Designing a nanobody against a Sulfobacillus thioredoxin-like protein

A tyrosine in a leucine-rich helical stretch was the most distinctive residue of the site considered here, on a thioredoxin-like fold domain-containing protein from Sulfobacillus. Nearby lay strands bearing histidine, glutamate, arginine and another tyrosine, along with an acidic loop. The binder was a nanobody of 113 residues. All structures and effects described here came from computation, and none from experiment.

The target sequence was: MAFLSDRDRQTLAEMFRDLKFPVHLELFINPDQEWSQHAQGILSEVVGLMPDLLHLETYHLEKNRLLAALYGVTAVPCIILRDKNEDDSGIRIIGIPAGYEFAVLVEDILDVSTGRNRLREKSLHYIRNLERDITMQVFVTPT

The starting nanobody sequence was: DVQLVESGGGLVQPGGSLRLSCAASESLFRLRVMAWYRQGPGEQRELVAVITPSGGTNYADSVKGRFTISRDNAKNMVYLLMSNLRPEDTAVYYCNRNDEGPWGQGTQVTVSS

Folding the sequences together gives this model.
Amino acid sequence: MAFLSDRDRQTLAEMFRDLKFPVHLELFINPDQEWSQHAQGILSEVVGLMPDLLHLETYHLEKNRLLAALYGVTAVPCIILRDKNEDDSGIRIIGIPAGYEFAVLVEDILDVSTGRNRLREKSLHYIRNLERDITMQVFVTPT
Amino acid sequence: DVQLVESGGGLVQPGGSLRLSCAASESLFRLRVMAWYRQGPGEQRELVAVITPSGGTNYADSVKGRFTISRDNAKNMVYLLMSNLRPEDTAVYYCNRNDEGPWGQGTQVTVSS
């Protein structure tokens, strides 16, 4: 099943030309939940566009409760981004990365990959721990 | 096609110690979260300890304070130092990345007086 349109794939391929360093996406899911399955499908297609730089690992929340507790994951689907040094960026994206949240995901991937996010670390700190849809991403979007 | 080889098990008296090793063949091992699991006779496999690429750790309550997970990313190795062993720690121990195959053969730990 294709989750990304041809237009989305083309747009992403152009944006991902700016990728520099590897980004590690860690996805927590409940496999019985439709939204978790959907998030997994979208992320699989996204990382497949740049397999040398984008890496995905998927964790069933129930089977990985020790890791979930370590990362502070309490809701699924939840995406965690780690940078080239395997350090937790602190970024958490909760829910399906679709619509506005998809743009947020893509910009966060680019920021982590390029290091641009570091100049706005304080603003991202306030956003990272919110479970709600917040439009503060405008502070970290380089477009 | 990752291969996982566990070793270091054996027979030990209660209160004793063992150090388990897990050798991984995966070229991207340093990027993986790794974990130790165990399965006692007639029991389901249970998660014992987890370690992140950067060294963060967490433990099941039953082993907290007695077991220490560690890793050597240069050698693609994960370790489990088990101290103050109890008969209930008797199990086959496995390493794995996310409770999904492939699994190694495991290494038997038997705690008996």

Residues are numbered sequentially along each chain, without an antibody numbering scheme. In the starting model, binder Val33, Leu47, Val50 and Asn58 covered a patch formed by target Tyr59, Leu66 and Leu67. Binder Arg32 and Arg97 formed salt bridges with target Glu57, and binder Pro53 rested against target Arg82 and Glu86. Each design made one substitution in the binder and was compared with the reference, meaning the best design up to that point.

Introducing Arg30Tyr into CDR1 left the predicted affinity essentially unchanged. The arginine had only grazed target Glu86, and the tyrosine found no lasting partner, although binder Arg32 now packed against target His24. Position 30 appeared to lie at the margin of the interface, where giving up a charge cost little. The starting design remained the reference.

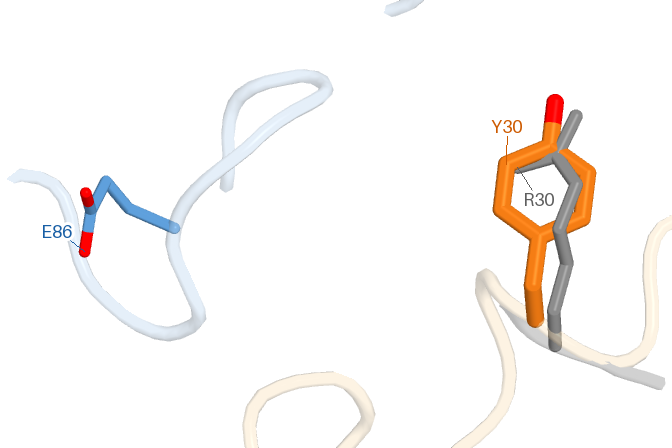
Arg30Tyr near target Glu86, with the old side chain in gray, the new one in orange and target residues in blue. Dashes in these pictures mark polar contacts in a single prediction; the text counts only contacts that most of the models share.

Predicted binding after Asn58Ile, in CDR2, was far worse than that of the reference. The asparagine had packed against target Leu66 and hydrogen-bonded to its backbone, whereas the isoleucine design could not be placed on the target with confidence. A hydrocarbon side chain cannot make that hydrogen bond, which may explain the result. Asn58 was retained.

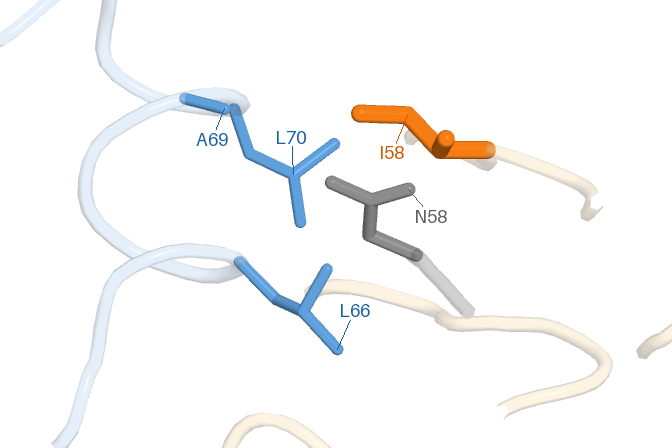
Asn58Ile with target Leu66, Ala69 and Leu70.

Thr52Asp, also in CDR2, was evaluated next, and the prediction was favorable. The threonine had merely brushed target Leu67, Leu70 and Tyr71. The aspartate packed against Tyr71, hydrogen-bonded to it and formed a salt bridge with target Arg82. Binder Leu31 and Pro53 lost their contacts with Arg82, and binder Asn98 lost its hydrogen bond to target Glu57. A carboxylate is a good acceptor for a tyrosine hydroxyl, and the new interactions evidently outweighed the losses. This design became the reference.

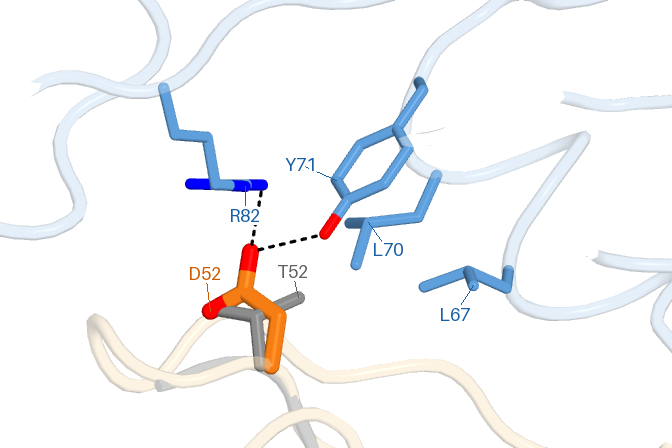
Thr52Asp with target Leu67, Leu70, Tyr71 and Arg82.

The expected effect of Pro53Leu, at the next CDR2 position, was stronger binding. Both residues packed against target Glu86, and the salt bridge from binder Asp52 to target Arg82 actually disappeared, so the contacts did not explain the gain. Leucine may have fitted the aliphatic part of the glutamate better, or freed the loop from the constraint of proline. Leu53 joined Asp52 in the reference.

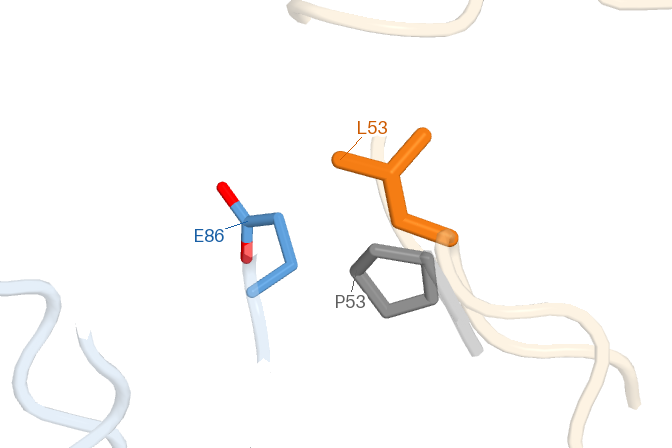
Pro53Leu beside target Glu86.

The Gly56Ser variant in CDR2, modelled with the target, seemed to bind about as well as the reference. Serine packed against target Leu70, which glycine had scarcely reached, and binder Asn98 gained hydrogen bonds to target Asn64 and the backbone of target Thr58. Added contacts thus did not guarantee a better design, and Gly56 stayed.

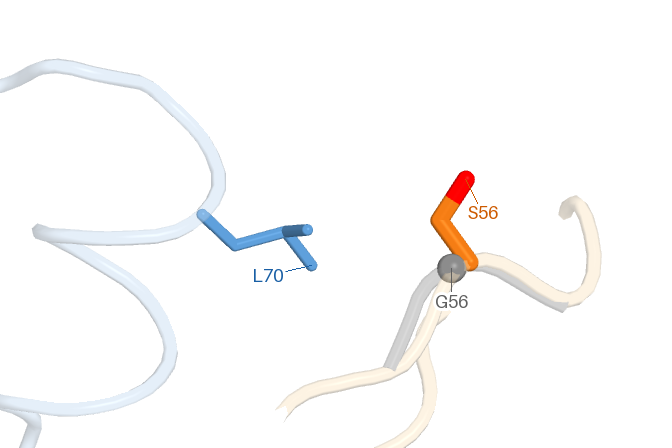
Gly56Ser beside target Leu70.

Introducing Leu53Trp decreased the predicted affinity. Leucine had packed against target Glu86, but tryptophan made only glancing contact with that residue and target Asn85. A new hydrogen bond from binder Asn98 to target Asn64 did not compensate. The large, rigid indole probably could not settle against this loop as leucine did, and Leu53 was kept.

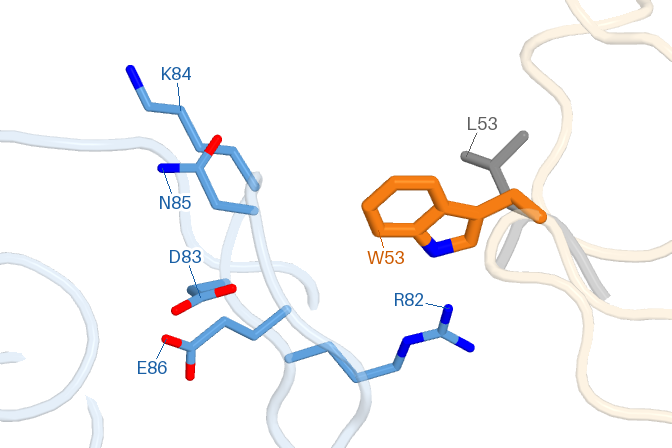
Leu53Trp beside the target stretch from Arg82 to Glu86.

Modelled binding after Val50Tyr, in CDR2, was far poorer than that of the reference. Valine had nestled against target Leu66 and Leu67, while the tyrosine design yielded no reliable arrangement of the complex. The likeliest reading was that this hydrophobic spot had room for a compact side chain but not for a long aromatic one with a polar tip. The substitution was discarded.

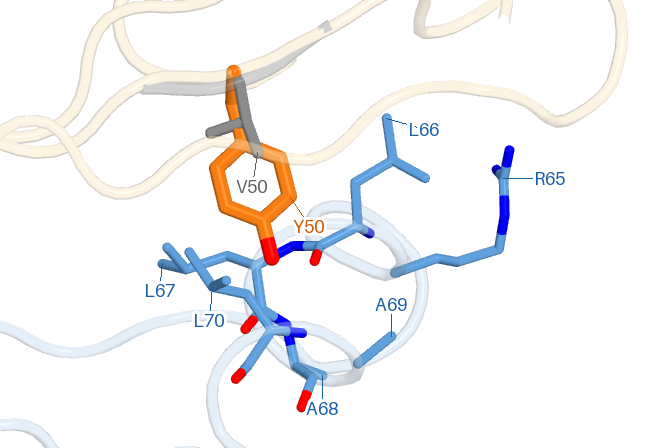
Val50Tyr, with the variant laid onto the earlier design's pose, beside target Arg65 through Leu70.

When Arg32Phe was evaluated in CDR1, the computed verdict was unfavorable. In the current reference, the arginine packed against and hydrogen-bonded to target His24 and formed salt bridges with target Glu26 and Glu86, despite the like charge of target Arg82 nearby. Phenylalanine only packed against target Glu57. Salt bridges appeared from binder Arg30 to Glu86 and from binder Asp52 to Arg82, but apparently could not replace a cation set among the glutamates. Arg32 stayed.

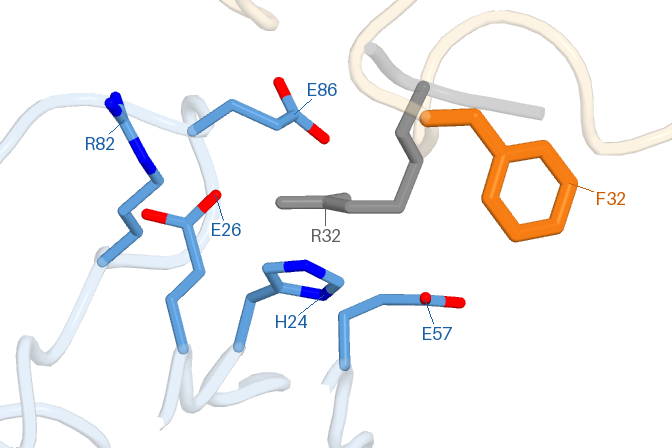
Arg32Phe with target His24, Glu26, Glu57, Arg82 and Glu86.

Ser54Lys, in CDR2, was predicted to make binding stronger. Serine had hydrogen-bonded to the backbone of target Glu86. Lysine instead bonded to the backbone of target Asn85, packed against Glu86 and formed a salt bridge with target Asp87. Its long chain and terminal positive charge seemed well matched to this acidic loop. The reference now carried Asp52, Leu53 and Lys54.

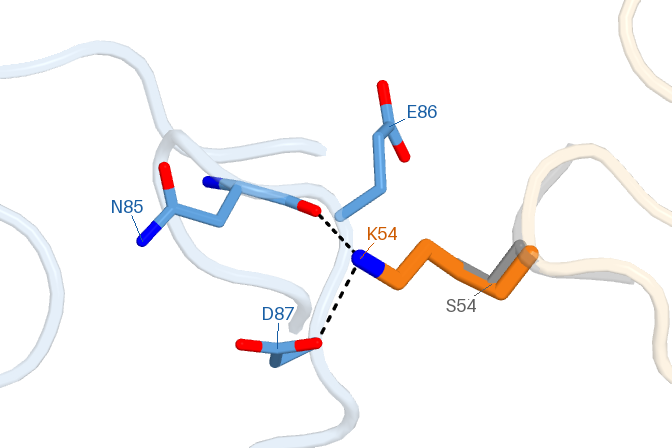
Ser54Lys with target Asn85, Glu86 and Asp87.

The modelled Asn98Gln variant, altered in CDR3, seemed no different in binding strength. Both amides packed against target Tyr59. The longer glutamine also hydrogen-bonded to the backbone of target Thr58, and binder Asp52 picked up packing against target Tyr71. Either amide apparently served here, and the reference kept Asn98.

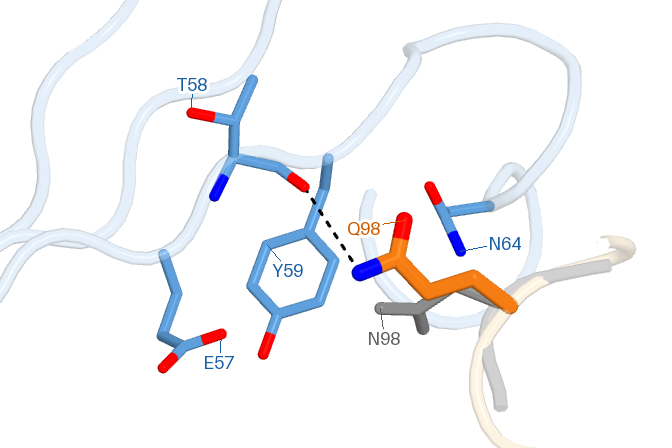
Asn98Gln with target Glu57, Thr58, Tyr59 and Asn64.

Introducing Arg32Asn sharply decreased the predicted affinity. The arginine had hydrogen-bonded to target His24, paired with target Glu26 and Glu86, and packed against target Glu57. Asparagine held no persistent contact, and binder Val33 also came away from target Tyr59. Together with the phenylalanine result, this suggested that position 32 needed reach and positive charge, and that polarity alone was insufficient. Arg32 was again retained.

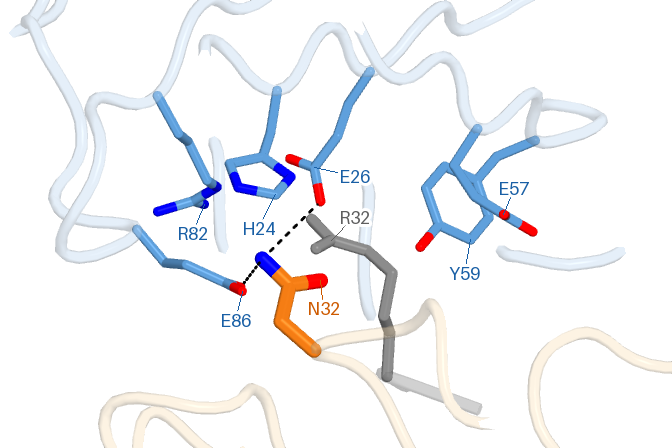
Arg32Asn with target His24, Glu26, Glu57, Tyr59, Arg82 and Glu86.

Binding after Asn58Leu was computed to be much worse than that of the reference. Leucine gave up the hydrogen bond and packing at target Leu66 and lay against target Ala69 and Leu70 as the whole binder shifted. Binder Arg32 left target Glu86 for target Tyr59 and Leu67, binder Val33 moved from Tyr59 to Leu66, and binder Val50 lost Leu67. Since isoleucine had also fared badly, the asparagine's bond to the target backbone probably helped fix the binder's position. The reference was unchanged.

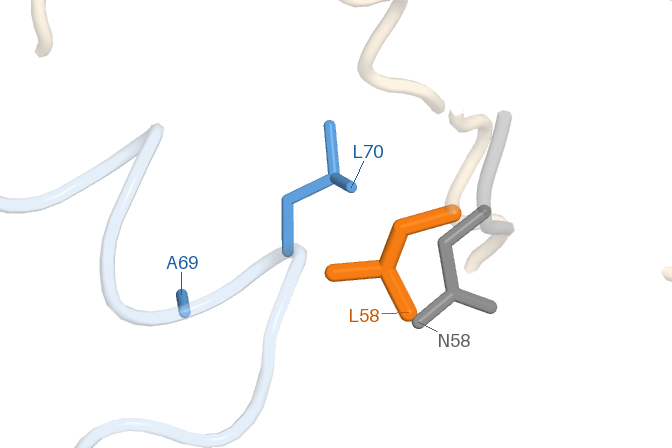
Asn58Leu near target Ala69 and Leu70, with the old binder laid onto the new pose.

Asp52Phe was evaluated for its effect on binding, and the prediction was strongly unfavorable. The hydrogen bond to target Tyr71 vanished, and the ring packed against target Arg82 and Glu86 in a displaced complex. Binder Val33 lost target Tyr59 and Leu67, and binder Val50 lost target Leu66. Binder Tyr37 now met Leu66, while binder Leu47 and Val50 met target Leu70. Threonine had been accommodated here without that bond, so bulk was probably part of the problem. Asp52 remained.

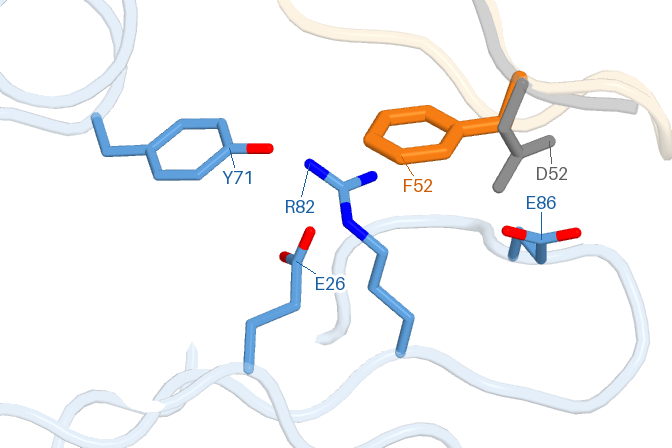
Asp52Phe with target Glu26, Tyr71, Arg82 and Glu86, with the old binder laid onto the new pose.

The predicted effect of Leu53Pro, a return to the starting residue, was weaker binding. Proline still packed against target Glu86, and binder Asp52 regained its packing against target Tyr71 and its salt bridge with target Arg82. Again the contacts did not account for the outcome, but the preference for leucine held with Lys54 present. Leu53 stayed in the reference.

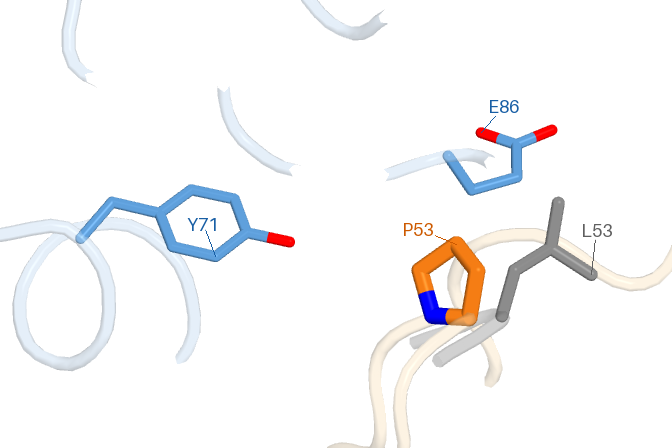
Leu53Pro with target Tyr71 and Glu86.

The Tyr59Trp variant in the binder's CDR2, modelled in the complex, seemed to bind on a par with the reference. Either ring only skimmed target Leu66, although binder Asp52 gained packing against target Tyr71. The position was presumably too peripheral for a larger ring to matter, and the tyrosine was kept.

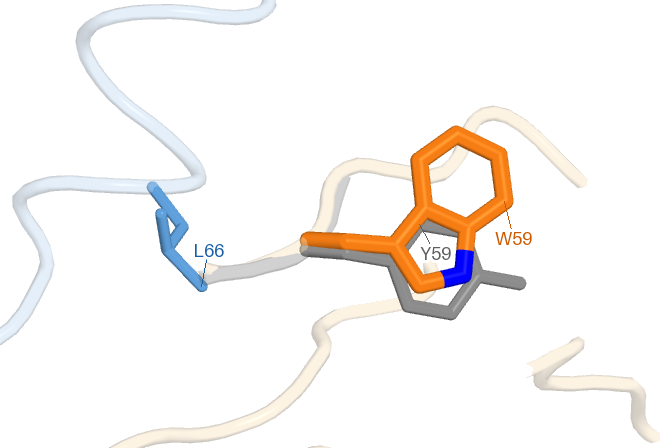
Binder Tyr59Trp near target Leu66.

Introducing Thr57Arg into CDR2 left the expected affinity about the same. Threonine and arginine alike had only slight contact with target Leu70, and the new charge found no acidic partner. Unlike at position 54, a long basic side chain seemed to have nothing to gain here, so the substitution was not adopted.

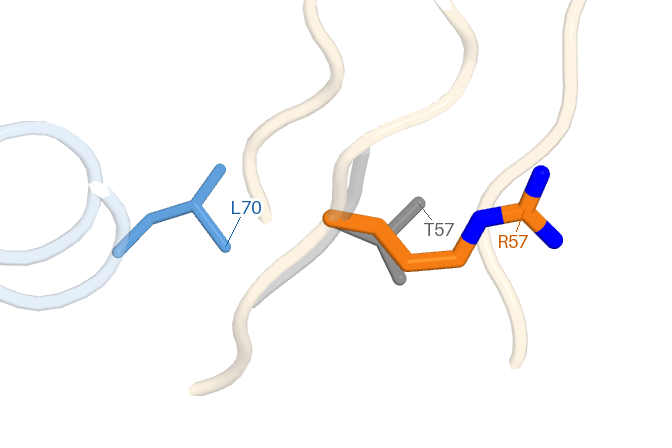
Thr57Arg near target Leu70.

Predicted binding after Leu53Ser was worse than that of the reference. Serine replaced the packing against target Glu86 with a hydrogen bond to it. Binder Asp52 gained packing against target Tyr71, and binder Asn98 bonded to the backbone of target Thr58. With proline and tryptophan also inferior, a flexible, medium-sized nonpolar side chain seemed the best fit, perhaps because an exposed hydrogen bond gains little in competition with water. Leu53 was retained.

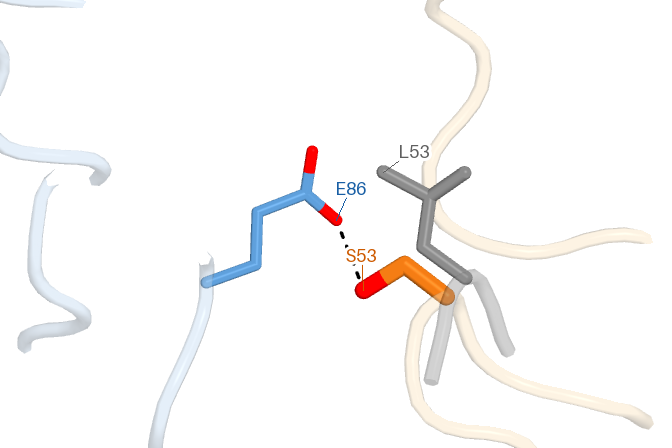
Leu53Ser beside target Glu86.

The best design overall therefore combined Thr52Asp, Pro53Leu and Ser54Lys. It was predicted to bind far better than the starting nanobody, and its interface was modelled with confidence.

Its sequence was: DVQLVESGGGLVQPGGSLRLSCAASESLFRLRVMAWYRQGPGEQRELVAVIDLKGGTNYADSVKGRFTISRDNAKNMVYLLMSNLRPEDTAVYYCNRNDEGPWGQGTQVTVSS

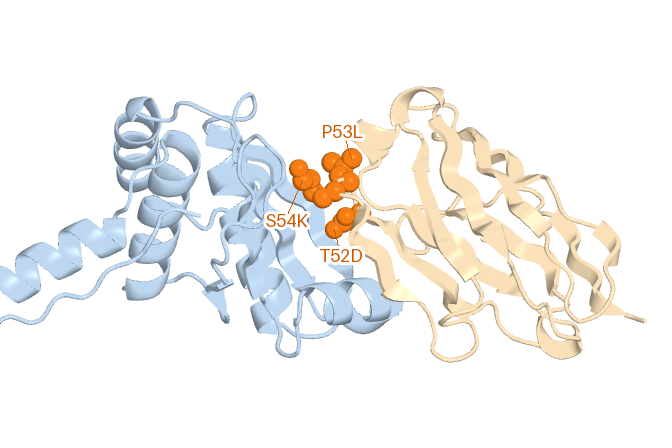
The whole final complex, with the target in pale blue, the binder in pale orange and the side chains that differ from the start as orange spheres.

For this target, the predictions favored a compact hydrophobic core held in place by polar contacts. At the target helix, they favored a small nonpolar Val50 against Leu66 and Leu67, the Asn58 amide bonding to the Leu66 backbone, and a short acceptor, Asp52, at Tyr71. Toward the acidic surface, they favored a long, cationic Arg32 reaching target His24, Glu26 and Glu86, an aliphatic Leu53 against Glu86, and Lys54 pairing with target Asp87. Binder Val33, Leu47, Arg97 and Asp99 also contacted the target but were never varied, so their preferences remained unknown.

The predictions argued against bulky aromatics at binder positions 50, 52 and 53, hydrophobic replacements for Asn58, loss of the charge at 32, and proline or serine at 53. The substitutions tried at 30, 56, 57, 59 and 98 made little computed difference. The clearest room for predicted gains lay at binder positions 52 to 54, with side chains matched to the target's Tyr71 and its acidic loop.